# Shaping a helical minibinder against a Mycoplasmopsis DUF1492 protein

The starting design is a 73-residue minibinder that sets two helices against a DUF1492 domain-containing protein from Mycoplasmopsis.

Target: MNREKETHIAPFIFVTQETNENLIKNKDNYNFQLSLMKKLFDSYDNYKDEMIKKLLSLKFKNEYLLKDTTKEIQQVEKCLEDKNNVIHTILNYLTPRNAWIIEKCYLDKVTKHNTTWYSDHFSKTTFYKYKKEAVSQFVNYFYNTIIST

Starting design: MSEEELKQAIAALEQIIERVKSLLKFMSEESSESDSDNFELLKFLLKVVLEFLEEQKEKLKKKLKKVEKKKKQ

This is the structural model for those sequences.
């Protein structure tokens, strides 16, 4: 029952997609949102890489140094498999199309580095329209999570 | 961006930066033992967001100095 944790406070920098007055300013705000998305998801990738390194160290200690690191291994594996972390929680609040686009652009190891995947599904014009909508929705919910948490 | 728009954007960033700093301080002092997995990732990402916002504020301040300098000429 966490329906009342969400606030709709939206500073002009993070959420400007919902008013017509912001159409001309949308380009500068969208570039800010794209830079934020890149920083955020690159950092999430680095977090996962650090957890993988920690896991390998713990497994080495467990197998070769005769230390019982079983609890620590299980905790790190849970973190790496967690579909309820803040990133995935925000994705669950997005529309299915927008969540799918964010996953393809920023999370999927194959498609996040290769932008040609969309041509099987969308025209170029339609894809970039949908990406703009998906990014705006993600950033809005990310901001609401930061402020209301 | 105009001089006024730059000043407003800088003020908005400063306000958000202070909220993120306060939240990070609160998270460091109160919740050391609670839901650590989600809490640790959120704290890490908030630190990343803070660094990003500080960088964006510095970029805007540099742009503002250029606009102010141009007005004096």
């Amino acid at each position: 029952m966490n329906r009342e944790k969400e606030t709709h406070i939206a500073p002009f920098i993070f959420v400007t997609q919902e008013t017509n007055e912001n159409l001309i300013k949308n380009k500068d705000n969208y570039n800010f949102q794209l830079s934020l998305m890149k920083k955020l998801f690159d950092s999430y990738d680095n977090y996962k890489d650090e957890m993988i390194k920690k896991l390998l160290s713990l497994k080495f200690k467990n197998e070769y140094l005769l230390k019982d690191t079983t609890k620590e291994i299980q905790q790190v594996e849970k973190c790496l498999e967690d579909k309820n972390n803040v990133i995935h929680t925000i994705l669950n609040y997005l529309t299915p199309r927008n969540a799918w686009i964010i996953e393809k652009c920023y999370l999927d190891k194959v498609t996040k580095h290769n932008t040609t995947w969309y041509s099987d599904h969308f025209s170029k014009t339609t894809f970039y329209k949908y990406k703009k909508e998906a990014v705006s929705q993600f950033v809005n919910y990310f901001y609401n999570t930061i402020i209301s948490t | 961006m105009s001089e006024e728009e730059l000043k407003q954007a800088i003020a908005a960033l400063e306000q958000i930066i202070e909220r993120v700093k306060s939240l990070l301080k609160f998270m460091s002092e109160e919740s050391s033992e609670s839901d650590s997995d989600n809490f640790e990732l959120l704290k890490f990402l908030l630190k990343v967001v803070l660094e990003f916002l500080e960088e964006q504020k510095e970029k805007l301040k540099k742009k503002l100095k250029k606009v102010e300098k141009k007005k004096k000429q």

The binder's second helix makes most of the contact: L41, F44, L45, V48, V49 and F52 lie along a largely helical target surface that includes F32, K39, L40, S43, Y47, I87 and F142. From the first helix, R19 hydrogen-bonds to target Y143 and leans on target I147.

All structures and binding outcomes here come from computation, not measurement. Each trial mutates the parent, the best design so far. Residues belong to the binder unless marked as the target's.

## The main helical face

Does V48I+E51H sacrifice binding strength?

Prediction: Yes, strength drops. I48 meets target K39 and S43 as valine did, while H51 gives up glutamate's faint contact with that lysine, and the binder repositions. Extra bulk or the lost negative charge could be responsible.

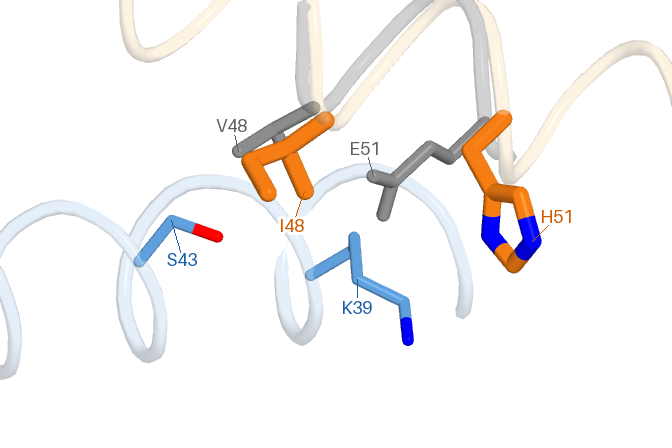
V48I+E51H beside target K39 and S43, with old side chains gray, new ones orange and target residues blue. Throughout, dashed lines are the polar contacts of just the one model drawn; a bond that most other predictions lack is treated as absent in the text.

Does A12I+L53F reduce affinity for the target?

Prediction: No, affinity seems steady. The binder settles differently, and position 12 trades target I13 for target L23. F53 rests against target F32 and Y143, where leucine only grazed F32. The added aromatic contact brings no net benefit, and the parent stays.

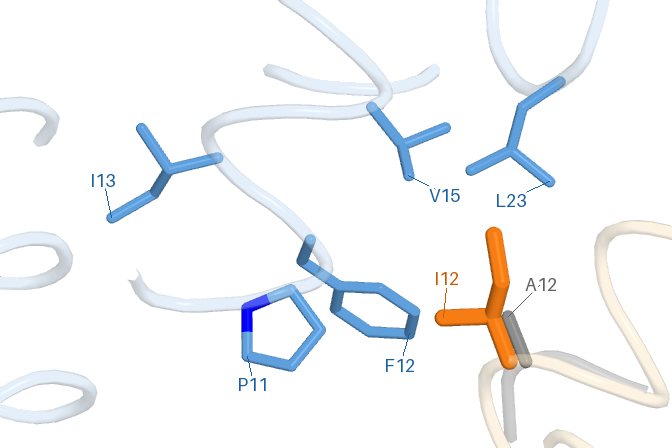
A12I near target P11, F12, I13, V15 and L23.

I'm worried L23S+F52L might wreck binding. Should I be?

Prediction: Yes, binding worsens. S23 hydrogen-bonds to the backbone of target I146, but the binder moves, and L52 keeps target F32, S35 and L36 while losing K39. The larger ring may cover this patch better, though the serine could also be at fault.

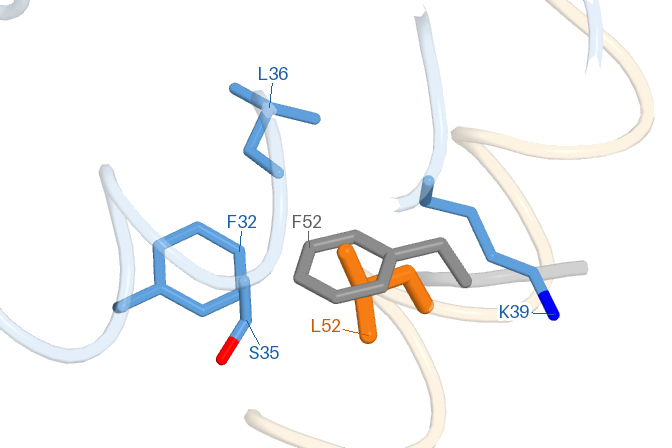
F52L among target F32, S35, L36 and K39.

Does A12F+L45K cost binding strength?

Prediction: Yes, a great deal, and no reliable bound arrangement emerges. In the parent, A12 touches target I13 and L45 nestles against target L40 and I87. Burying a charge among those hydrophobic side chains is the likelier problem, but the phenylalanine may contribute.

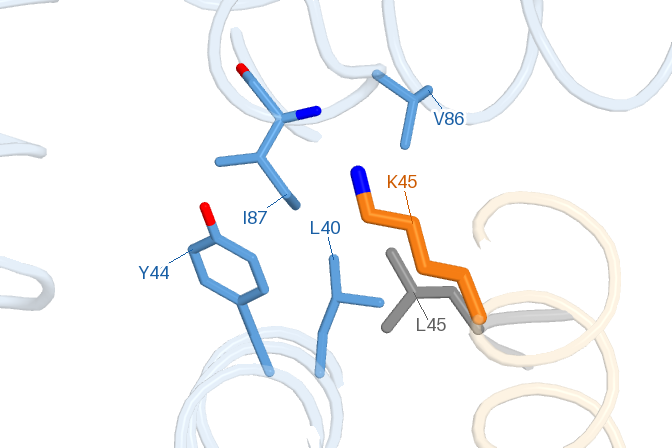
L45K near target L40, Y44, V86 and I87, with the variant overlaid on the parent's pose.

Does R19I+Q56F lower affinity?

Prediction: Yes, sharply, leaving the binder's placement uncertain. Isoleucine cannot supply arginine's hydrogen bond to target Y143, and phenylalanine adds bulk where Q56 meets target F32. Either change might explain the loss.

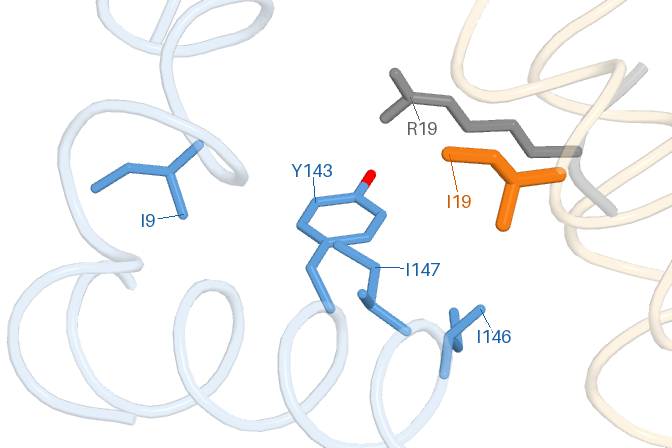
R19I near target I9, Y143, I146 and I147.

## Outer positions and the contacts beside them

Should I worry that A9M+F26R might harm binding?

Prediction: No, it should enhance it, and this becomes the parent. Neither position holds a lasting target contact before or after. Elsewhere, N38 now touches target N85 and hydrogen-bonds to the backbone of target V86, and E55 forms a salt bridge with target K39. The benefit appears indirect.

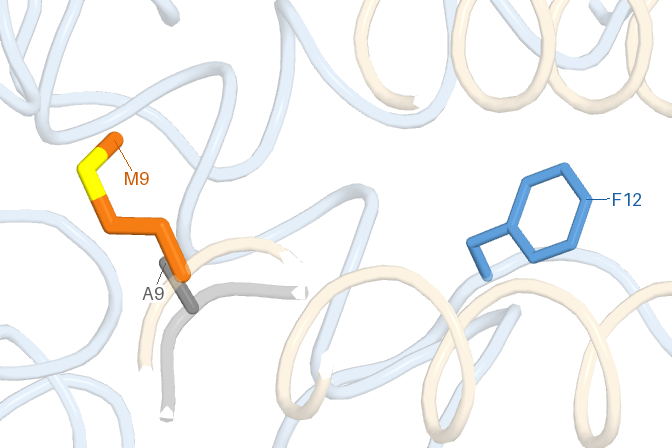
A9M near target F12.

Does V20M+N38L sacrifice binding strength?

Prediction: Yes, strength falls. M20 keeps valine's contact with target I147, but L38 lets go of the target loop, where asparagine hydrogen-bonded to the backbone of N84 and V86. The binder shifts and the E55 salt bridge disappears. Leucine's inability to make those bonds may matter, as may methionine's length.

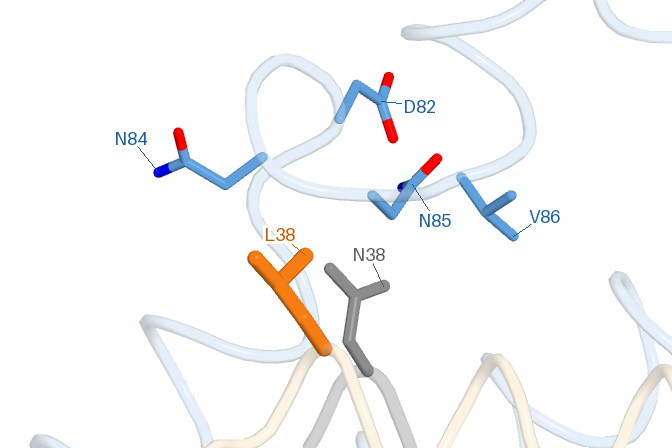
N38L beside target D82, N84, N85 and V86.

Does V48A+K61Q reduce affinity?

Prediction: No, affinity seems to increase, and both mutations are carried forward. A48 keeps target K39 but releases target S43, while position 61 stays clear of the target. F44 gains target N46 and E50, and L23 gains target I147, although the E55 salt bridge is lost. Alanine may let its neighbors settle closer, but its effect is not isolated.

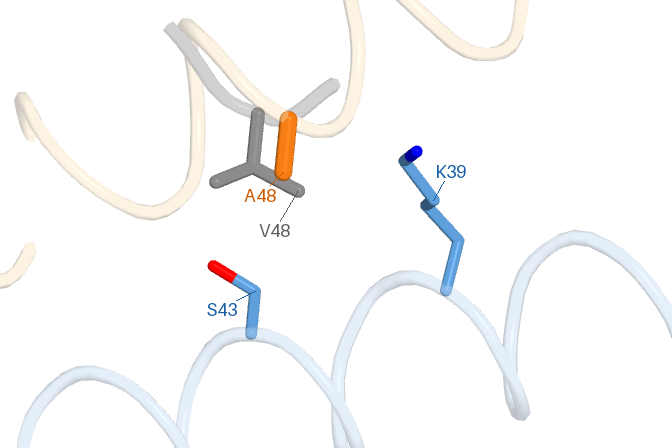
V48A beside target K39 and S43.

## The first helix and the rim

Could A12N+D37F wreck binding?

Prediction: No, it seems to leave binding alone, so the parent stays. Position 12 remains out of contact. D37 only brushed target Y47, whereas F37 reaches target Q75 and C79. Meanwhile L23 loses target I147, perhaps offsetting that gain.

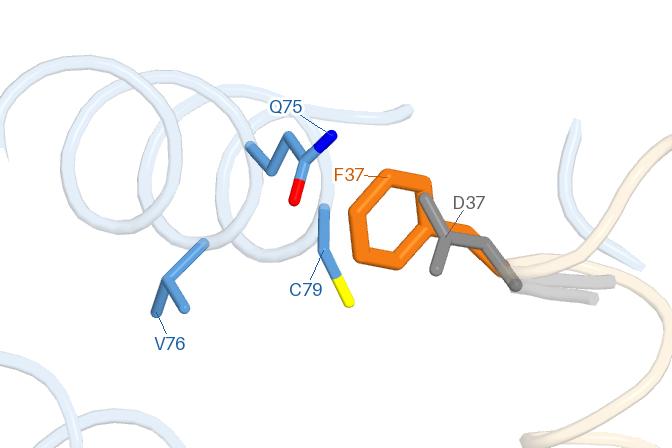
D37F near target Q75, V76 and C79.

Does A12N+L23K give up binding strength?

Prediction: No, strength is preserved, with no reason to replace the parent. N12 now touches target F12. K23 trades leucine's contact with target I147 for target I146, hydrogen-bonding to its backbone and to target T149. Lysine's long stem and polar tip seem acceptable at this edge.

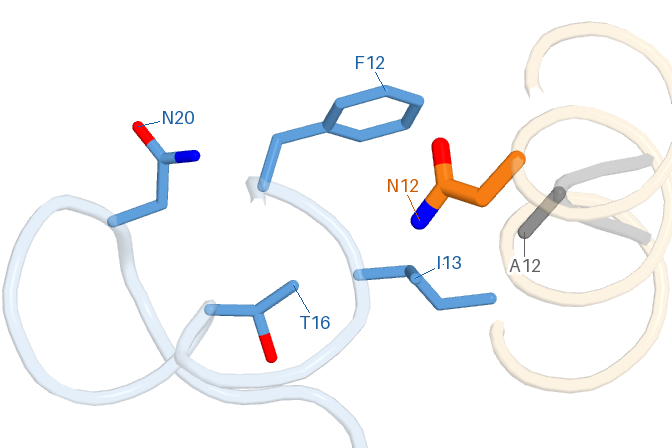
A12N near target F12, I13, T16 and N20.

Does L13Y+V20T weaken affinity?

Prediction: Yes, affinity seems to fall steeply. Y13 still meets target F32, but T20 loses valine's hold on target I147. The binder shifts, and R19 and L23 leave that isoleucine too. Threonine is about valine's size, so its hydroxyl may be unwelcome on this hydrophobic patch, though tyrosine could share the blame.

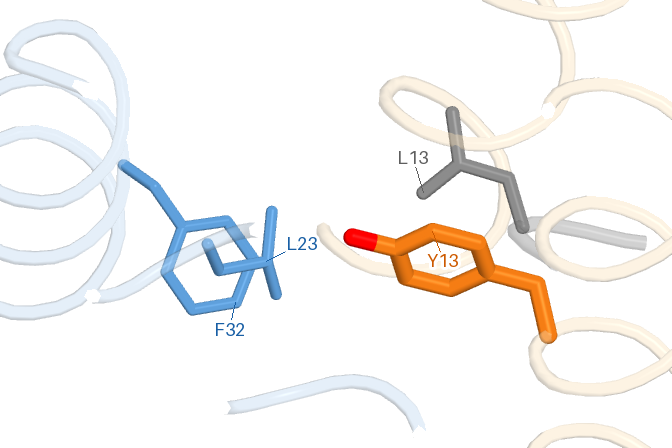
L13Y near target L23 and F32.

I'm concerned A12N+L13Y might damage binding. Should I be?

Prediction: Yes, binding worsens. N12 makes no lasting contact, and Y13 only skims target F32, against which leucine sat. A12N was tolerated in both earlier pairings, which points to tyrosine fitting poorly. The milder loss here also suggests that V20T added to the previous one.

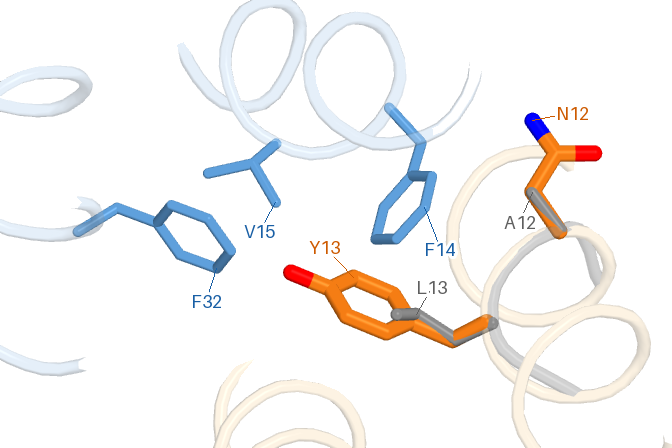
L13Y+A12N near target F14, V15 and F32, with the old binder overlaid on the new pose.

Does Q15L+R19Q sacrifice binding strength?

Prediction: No, strength holds level, and the parent stays. L15 reaches target P11, where glutamine had no partner. Q19 keeps arginine's contact with target I147 and hydrogen-bonds to target Y143, so position 19 apparently needs no positive charge.

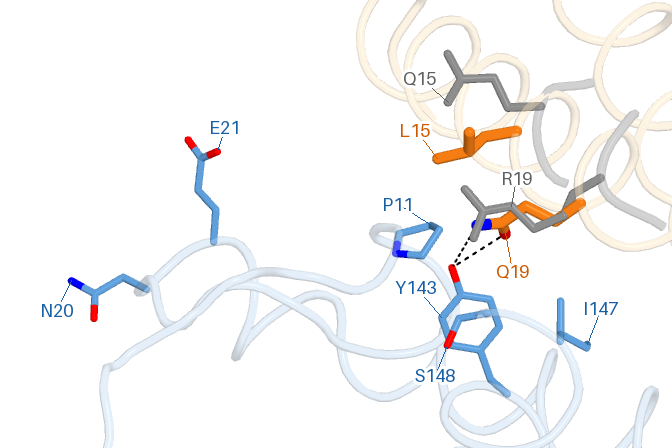
Q15L+R19Q near target P11, N20, E21, Y143, I147 and S148.

## The target loop and the flanks of the helical face

Does N38Y+E51F reduce affinity?

Prediction: No, affinity seems unchanged. In this parent N38 only brushes the target loop, and Y38 lies more fully against target N85 and V86. F51, however, forfeits glutamate's salt bridge with target K39. The effects may cancel, and neither mutation is kept.

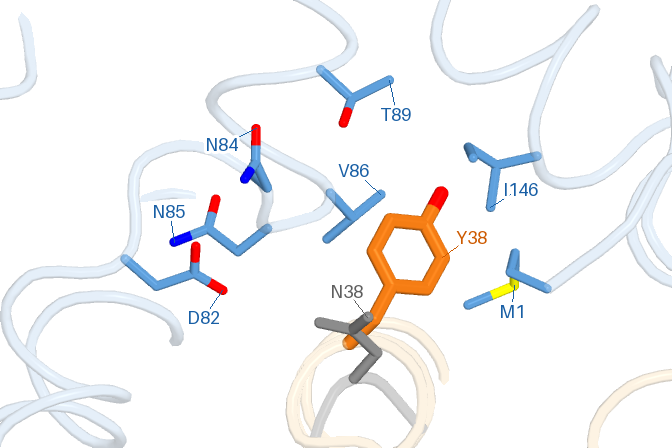
N38Y near target D82, N84, N85, V86 and I146.

Is there cause to fear that N38E+E68Q will spoil binding?

Prediction: No, binding looks much the same, and the parent stays. E38 drops asparagine's faint contacts with target D82, N84 and N85, and position 68 is away from the target either way. This parent seems to depend little on position 38.

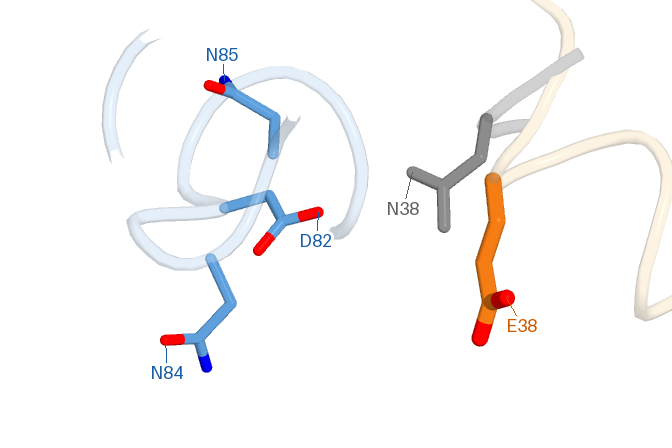
N38E beside target D82, N84 and N85.

Does M9F+E51Y cost binding strength?

Prediction: No, strength is preserved but not improved. Unlike methionine, F9 engages target I13, I24 and F32. Y51 loses the salt bridge with target K39, and A48 slips off that lysine too. Contact is redistributed, and the parent stays.

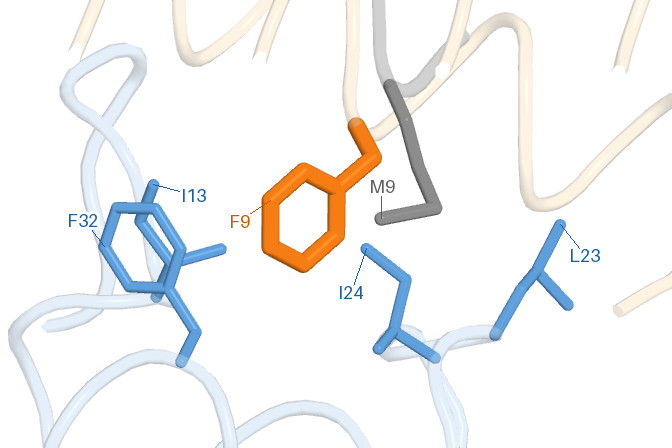
M9F among target I13, L23, I24 and F32.

Does E40Q+F44S lower affinity?

Prediction: No, affinity seems steady, so the parent remains. Q40 loses a faint touch on target Y47. F44 spanned target S43, N46, Y47 and E50, while S44 makes only a backbone hydrogen bond to target S43. New polar links, from D37's backbone to target Y47 and from E55 to target K39, may compensate for the missing ring.

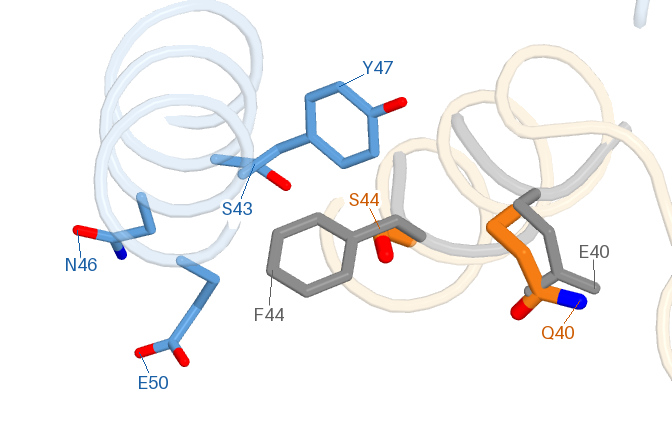
E40Q+F44S near target S43, N46, Y47 and E50.

Should I worry about E40K+A48V hurting binding?

Prediction: No, it seems to make little difference, and neither mutation is kept. K40 gives up the light contact with target Y47. V48 regains target S43, while F44 loses target N46 and E50, reversing changes seen with V48A+K61Q. The level outcome cautions against crediting alanine alone for that earlier gain.

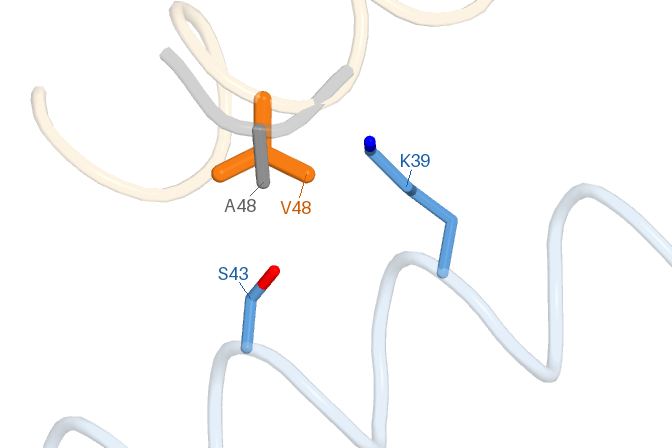
A48V beside target K39 and S43.

## The whole interface

The best design carries A9M+F26R+V48A+K61Q. It is predicted to bind better than the starting design, with a confidently modelled interface.

Final design: MSEEELKQMIAALEQIIERVKSLLKRMSEESSESDSDNFELLKFLLKAVLEFLEEQKEKLQKKLKKVEKKKKQ

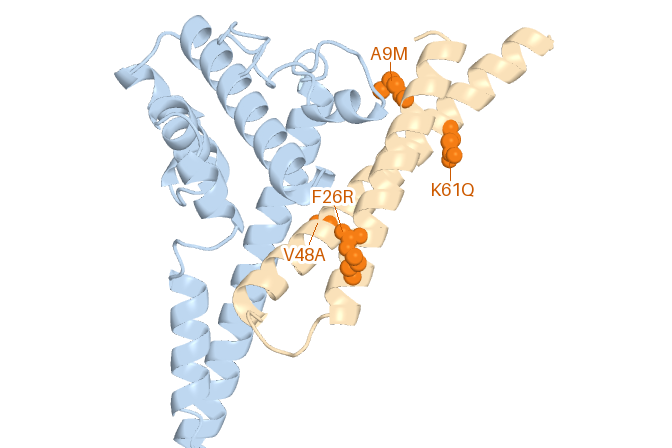
The final complex, with the target pale blue, the binder pale orange and side chains that differ from the start as orange spheres.

What does this target want from a binder?

The predictions favor a hydrophobic stripe along the second helix: L41 against target Y44, Y47 and V86, L45 against target L40 and I87, L42 and L46 against target I146, V49 against target F142, and aromatic F52 across target F32, S35, L36 and K39. Several of these were never varied, so their support comes from contacts alone. Alanine or valine suits position 48.

On the first helix, they favor leucine at 13 against target F32, valine at 20 against target I147, and a hydrogen-bonding arginine or glutamine at 19. Positions 12, 23, 38, 44 and 51 tolerate some substitution, and extra aromatic contacts at the rim bring no clear predicted gain.

The clearest things to avoid are a charge at 45, tyrosine at 13, a polar side chain at 20, and R19I together with Q56F. Shrinking F52 or enlarging position 48 to isoleucine also looks risky. Every mutation was tried in a pair, so these single-position preferences remain inferences.